# Designing a minibinder for MazF

The target is the endoribonuclease MazF from Staphylococcaceae.

Target sequence: MVNQYDVIKVNLNPVKGNEKGKYRPCVVVSDTDFNNKVNIVWVLPVTSREKRYPTDVIIETMDNNIHGVVDCSQMRALDLGSHSYKLEDKLQQSCKTKVIERIKAILSI

Starting binder: MKLSLEEFEAKLSVFERIMLEMFAIMASRPGEGEENMNFMFDLMVGDSATPEEKEKFQKAVKEGNYKEAARIMREIFIRMLKSQ

A model of the two together, with the target as the first chain:
Amino acid sequence: MVNQYDVIKVNLNPVKGNEKGKYRPCVVVSDTDFNNKVNIVWVLPVTSREKRYPTDVIIETMDNNIHGVVDCSQMRALDLGSHSYKLEDKLQQSCKTKVIERIKAILSI
Amino acid sequence: MKLSLEEFEAKLSVFERIMLEMFAIMASRPGEGEENMNFMFDLMVGDSATPEEKEKFQKAVKEGNYKEAARIMREIFIRMLKSQ
Repeated sequence: MVNQYDVIKVNLNPVKGNEKGKYRPCVVVSDTDFNNKVNIVWVLPVTSREKRYPTDVIIETMDNNIHGVVDCSQMRALDLGSHSYKLEDKLQQSCKTKVIERIKAILSI
Repeated sequence: MKLSLEEFEAKLSVFERIMLEMFAIMASRPGEGEENMNFMFDLMVGDSATPEEKEKFQKAVKEGNYKEAARIMREIFIRMLKSQ
């Protein structure tokens, strides 16, 4: 089970049963109930670079386990049945607000 | 392939692109293609969709016109959020 605004490390190039792929931190942004019903999540990748674009949000997590920027311009849909992932952290409330603002702008809503 | 992806993104909004990614996932699942897409439509926008919009979405999916299916979902979703 994956909740909205969890930070997960996920293998973006999975082969079933293969753990050699690149694990990248990602913020889950899709609704928890939706995630559970379709086993798909919408995610924003986290990169270790400095903030560069208006769509970047400096990540702030509850346990300070994850550093870098949330790249709000690179939303992806992931099939959780096809990806190995691990829950690492959860966004702080102030960071959720900044991410929501970018998502609304990017989706034109 | 990378060039094709860039051309594809240039023609669609970000919302429409993510919908197409979801459609690709649903189509790859055994025995679930159109049914999963229709289930997802009902889940995401069903309360706000008109019967006509649902019929248009179902037709688009059946015909493999996923760009149109994504545009239908986007318009309904935007309308739903603005009415809140």

Every structure here, and every gain, loss or tie in binding, is a computed estimate rather than a measurement.

## Helix 1 and the loop beyond it

Candidate 1. In the starting binder, our baseline, F15 lies against target W42 and L107, I18 against target W42 and M75 through A77, and L81 against target I109. How is predicted binding affected by F15V, I18L and L81I?

Result: Negatively, so the baseline stays. No reliable pose emerges. Valine may be too small to replace the ring, though three simultaneous mutations obscure the cause.

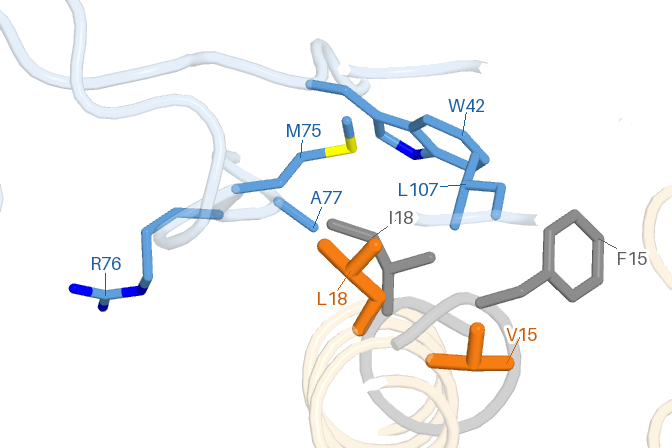
I18L and F15V near target W42, M75 and L107, with old side chains gray, new ones orange and target residues blue. Throughout, dashed lines are the polar contacts of just the one model drawn; the text goes by what most predictions agree on, which may be fewer bonds.

Candidate 2. Binder R17 hydrogen-bonds to the target's M75 backbone, I18 rests on target W42, and E21 bonds to target R76 and the A77 backbone. Is it true that R17I, I18Y and E21I would leave binding unaffected?

Result: No, predicted binding drops sharply, and the pose is uncertain. Isoleucine side chains cannot make those polar bonds, and tyrosine may crowd its neighbours.

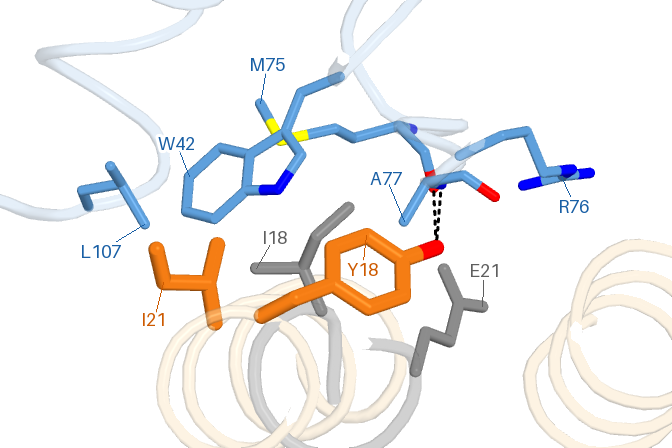
I18Y and E21I beside target W42, R76 and A77.

Candidate 3. Binder R29 forms a salt bridge with target D79 and a hydrogen bond to the V38 backbone, while binder R74 grazes target L107 and S108. Would R29H with R74K make a stronger or weaker binder?

Result: Much weaker, by prediction, with no dependable pose. Histidine, shorter and mostly uncharged, may not reach the target groups that arginine does.

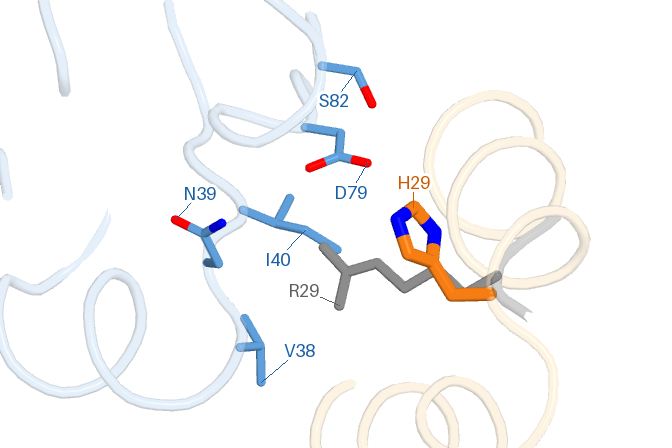
R29H near target V38, N39 and D79.

Candidate 4. Besides R29's link to target D79, binder L43 contacts target F34 and K37, and I78 brushes target S108 and I109. What do R29K, L43I and I78V do to binding?

Result: They are predicted to impair it, and the placement is unresolved. Keeping a positive charge at 29 is not enough here, although either other mutation could be responsible.

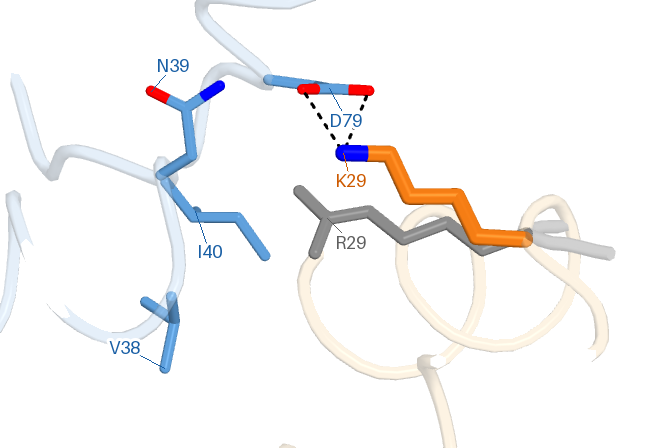
R29K near target V38 and D79.

## Around target F34, K37 and V38

Candidate 5. Binder K11 has no lasting target contact, and F39 leans on target V38. How do K11R and F39Y affect predicted binding?

Result: They don't, really, and the baseline stands. R11 finds no steady partner, and Y39 only skims target K37, so neither appears to add useful contact.

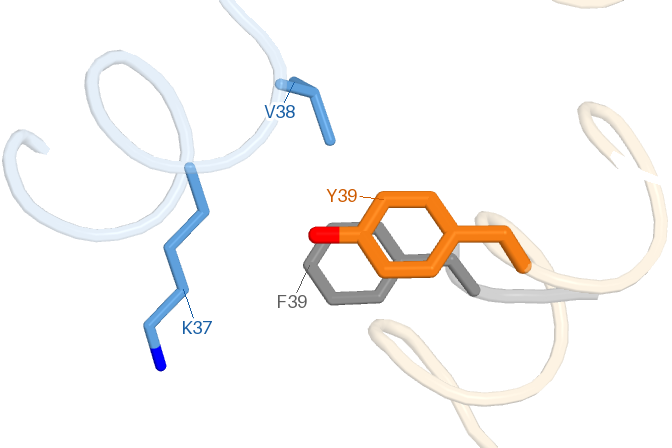
F39Y beside target K37 and V38.

Candidate 6. Binder F39 again starts on target V38, and M80 has no regular partner. Is it true that F39Y with M80K would leave binding unaffected?

Result: Yes, essentially unaffected in the prediction, so neither is kept. Y39 now covers target F34, K37 and V38, while K80 stays unengaged. Binder K11 gains contacts as F15, I18 and M44 lose some, perhaps evening things out.

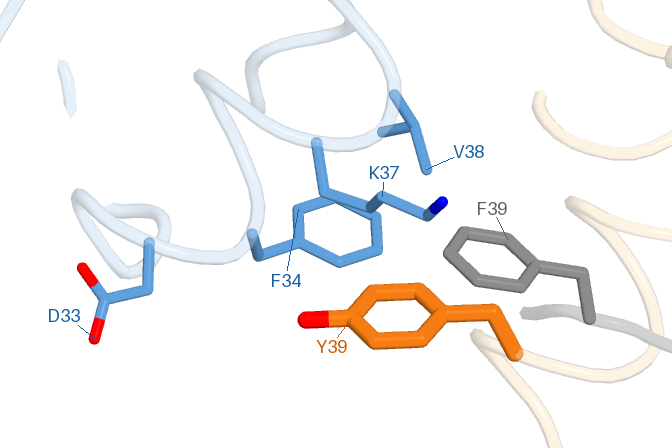
F39Y among target F34, K37 and V38.

## Between target W42 and D79

Candidate 7. Binder E21 pairs with target R76, and M22 sits against target F34 and W42. If E21D and M22V were made, would you expect a stronger or weaker binder?

Result: Far weaker, as computed, without a trustworthy pose. Aspartate keeps the charge but is shorter, so it may fail to reach both target R76 and the A77 backbone. Valine's share of the loss is unknown.

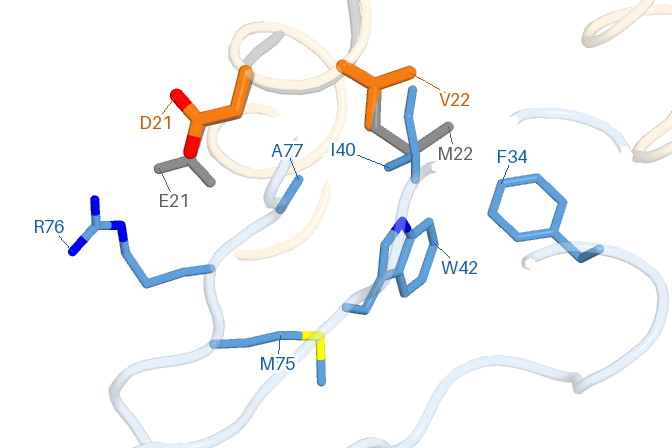
E21D and M22V near target F34, W42 and R76.

Candidate 8. Binder R29 bonds to target V38 and D79, and I78 lies at the fringe of target S108 and I109. What do R29Y and I78Y do to binding?

Result: They severely impair predicted binding, leaving the docking in doubt. Two bulky rings may be hard to accommodate at these sites.

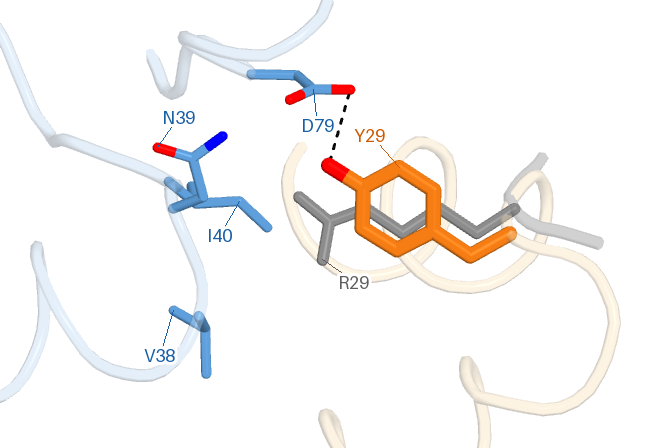
R29Y near target V38, I40 and D79.

Candidate 9. Binder M26 touches target I40, while M80 makes no stable contact. How is predicted binding affected by M26L and M80K?

Result: Very positively, and this becomes the baseline. L26 still meets target I40, K80 brushes target S108 and I109, and binder K11 engages target A105, I106 and S108. Since M80K brought no gain alongside F39Y, the less flexible leucine is a plausible contributor, but it is never tested alone.

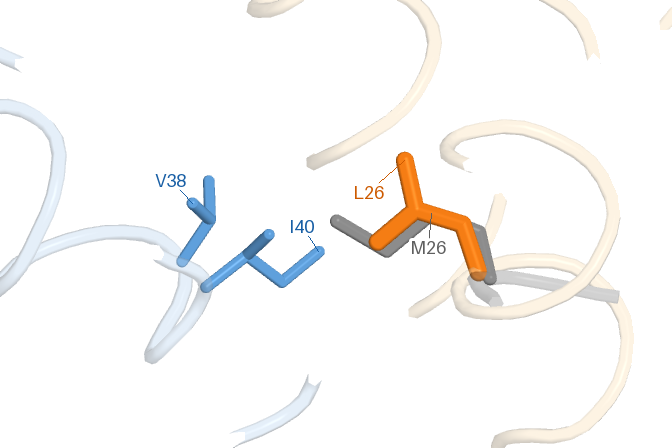
M26L beside target V38 and I40.

Candidate 10. Binder E21 pairs with target R76, I25 nestles among target I40 and A77 through D79, and R29 bonds to target V38, N39 and D79. Is it true that E21K, I25M and R29N would leave binding unaffected?

Result: No, computed binding falls steeply, and no credible pose remains. Both salt bridges are given up, and lysine probably repels target R76.

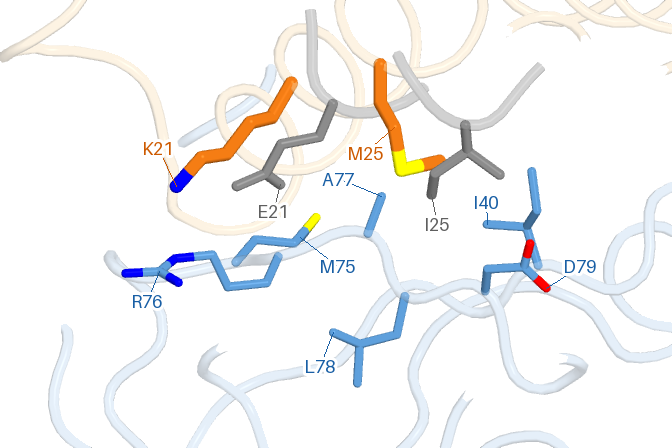
E21K and I25M near target I40, R76 and D79, overlaid on the earlier design's pose.

## Target W42 and its surroundings

Candidate 11. Binder K11 engages target A105, I106 and S108; I18 contacts target W42, M75 and R76; and M22 contacts target F34, I40, W42 and A77. Would K11R, I18L and M22Q make a stronger or weaker binder?

Result: Much weaker, the prediction says. R11 makes only glancing contact, while L18 adds target A77. Q22 hydrogen-bonds to target W42 but loses methionine's other partners, possibly leaving a sizeable polar group in an oily space.

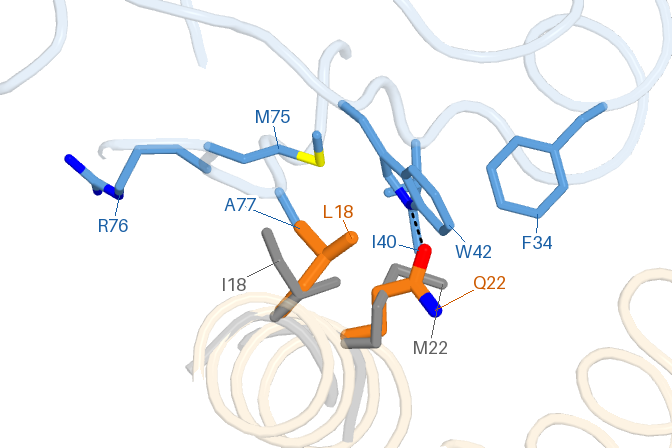
I18L and M22Q among target F34, W42 and A77.

Candidate 12. Binder L43 rests on target F34, and M44 on target W42. What do L43M and M44W do to binding?

Result: They greatly weaken it in the model, which settles on no clear pose. Tryptophan may be too large and rigid for the space flexible methionine fills.

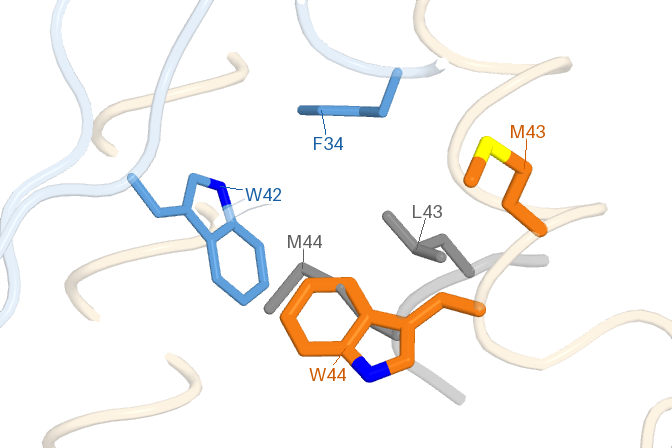
L43M and M44W beside target F34 and W42.

Candidate 13. Binder I18 and M22 both lie on target W42, M22 also reaches target F34, I40 and A77, and M40 has no steady contact. How is predicted binding affected by I18L, M22S and M40I?

Result: Positively, and all three enter the baseline. L18 adds target A77, S22 hydrogen-bonds to target W42, and binder I40 meets target F34 and V38. Binder F15 and M19 also close on target W42, although K11 disengages. Unlike glutamine, small serine may supply the hydrogen bond while leaving room for hydrophobic neighbours.

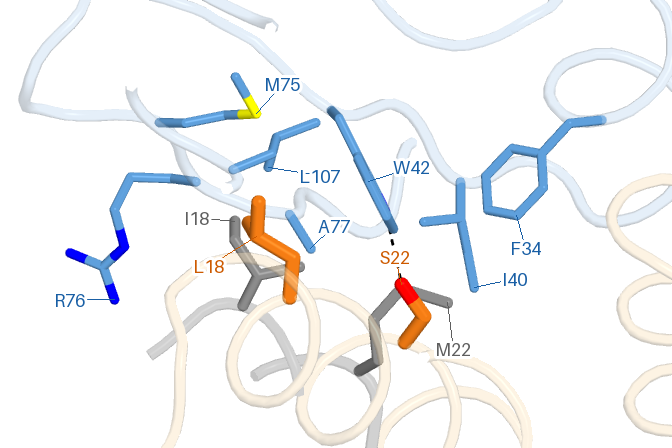
I18L and M22S near target F34, W42 and A77.

## Target A105 and I106, and the F34 patch

Candidate 14. Neither K11 nor D47 of the binder now holds a target contact. Is it true that K11R and D47A would leave binding unaffected?

Result: No, predicted binding rises, and both are kept. R11 hydrogen-bonds to the target's A105 backbone and lies along A105 and I106; A47 has no steady partner. K11R appeared earlier in a tie and a large loss, so any benefit seems to depend on context, and D47A may contribute.

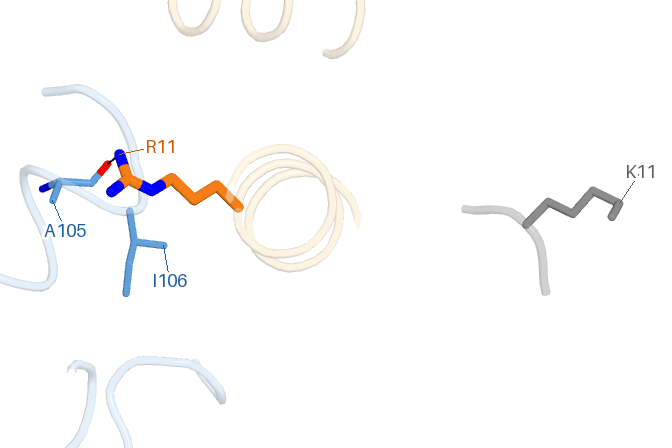
K11R beside target A105 and I106, with the old binder overlaid on the new pose.

Candidate 15. Binder A10 and A27 make no consistent contact, while F39 covers target F34, K37 and V38. With A10F, A27G and F39Y, would you expect a stronger or weaker binder?

Result: Stronger, as modelled, giving a new baseline. F10 spreads over target T55, S73 and I106, Y39 keeps the same partners, and G27 stays uninvolved. The new aromatic contact at 10 is the likeliest explanation, since F39Y twice featured in ties.

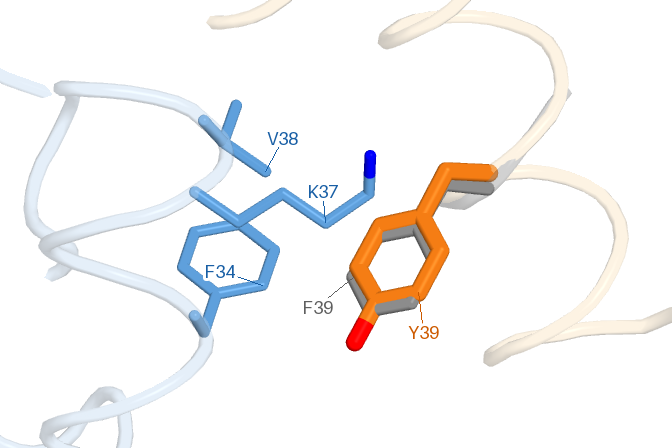
F39Y against target F34, K37 and V38.

Candidate 16. Binder I40 touches target F34, and F77 touches target L107. What do I40M and F77L do to binding?

Result: They impair predicted binding and are dropped. M40 reaches target W42 as well as F34, but L77 scarcely meets target L107, and binder L26 and Q84 each lose a contact. Looser packing at 77 may outweigh methionine's extra reach.

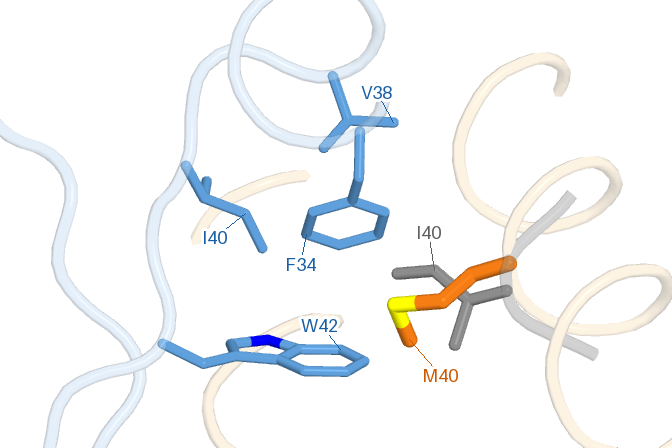
Binder I40M near target F34, V38 and W42.

## The edge by target I40 and D79

Candidate 17. Binder L26 rests on target V38, and R29 bonds to target D79 and the V38 and N39 backbones. How do L26V and R29Q affect predicted binding?

Result: Hardly at all, so the baseline stays. V26 shifts to target I40, and Q29 retains the hydrogen bond to target V38. The salt bridge therefore seems dispensable in this setting; the backbone bond may matter more.

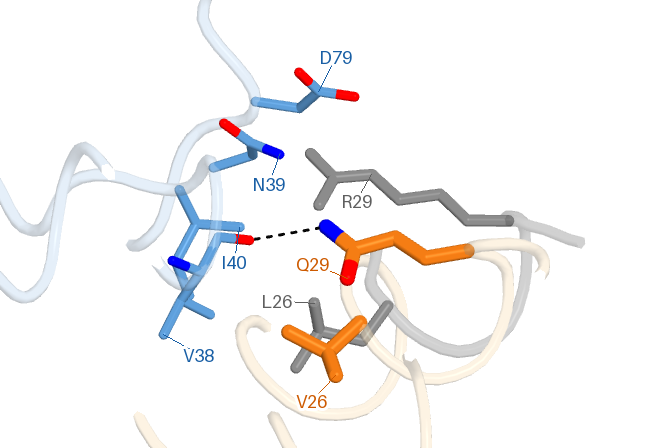
L26V and R29Q near target V38, I40 and D79.

Candidate 18. Binder I25 fits among target I40, A77, L78 and D79, and E35 forms a salt bridge with target K37. Is it true that I25K and E35I would leave binding unaffected?

Result: No, predicted binding drops heavily, with no convincing pose. Despite nearby target D79, lysine probably suits this largely hydrophobic site poorly, and isoleucine cannot pair with target K37.

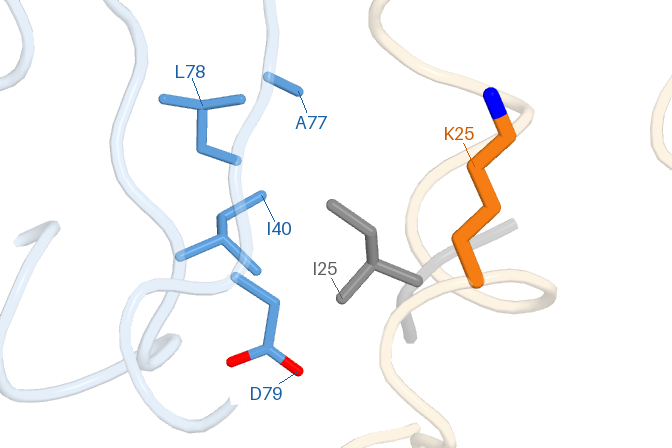
I25K near target I40, L78 and D79, overlaid on the earlier design's pose.

## What MazF wants from a binder

The best design is candidate 15, predicted to bind far better than the start, with a confidently modelled interface.

Final sequence: MKLSLEEFEFRLSVFERLMLESFAILGSRPGEGEENMNYIFDLMVGASATPEEKEKFQKAVKEGNYKEAARIMREIFIRKLKSQ

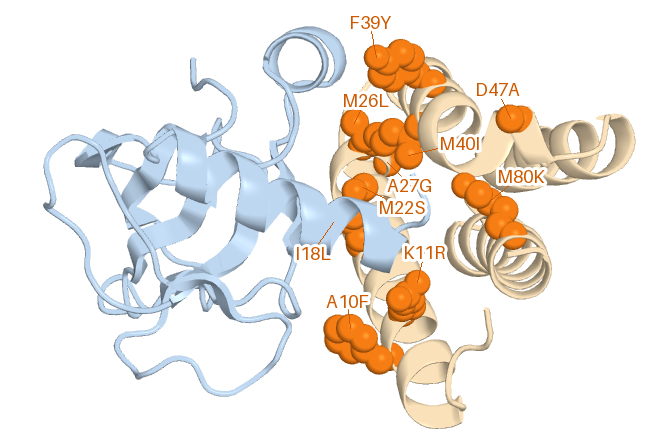
The final complex, with the target pale blue, the binder pale orange and side chains that differ from the start as orange spheres.

The predictions favor a hydrophobic centre with well-placed polar partners. Binder L18, M19 and M44 surround target W42, with small S22 supplying a hydrogen bond. Aliphatic I25 and L26 cover target I40 and V38, while binder Y39, I40 and L43 cover target F34. Binder F10 and V14 lie on target I106, and aromatic F15 and F77 on target L107.

Among polar positions, they favor glutamate at binder 21 for target R76, arginine at 11 for the target's A105 backbone, and arginine or glutamine at 29 for its V38 backbone. Binder E35 pairs with target K37, and K80 bonds to target S108.

They disfavor replacing E21, putting a charge at 25, shrinking the rings at 15 or 77, and adding bulky rings at 18, 29 or 44. Because every candidate combines mutations, these preferences remain inferences.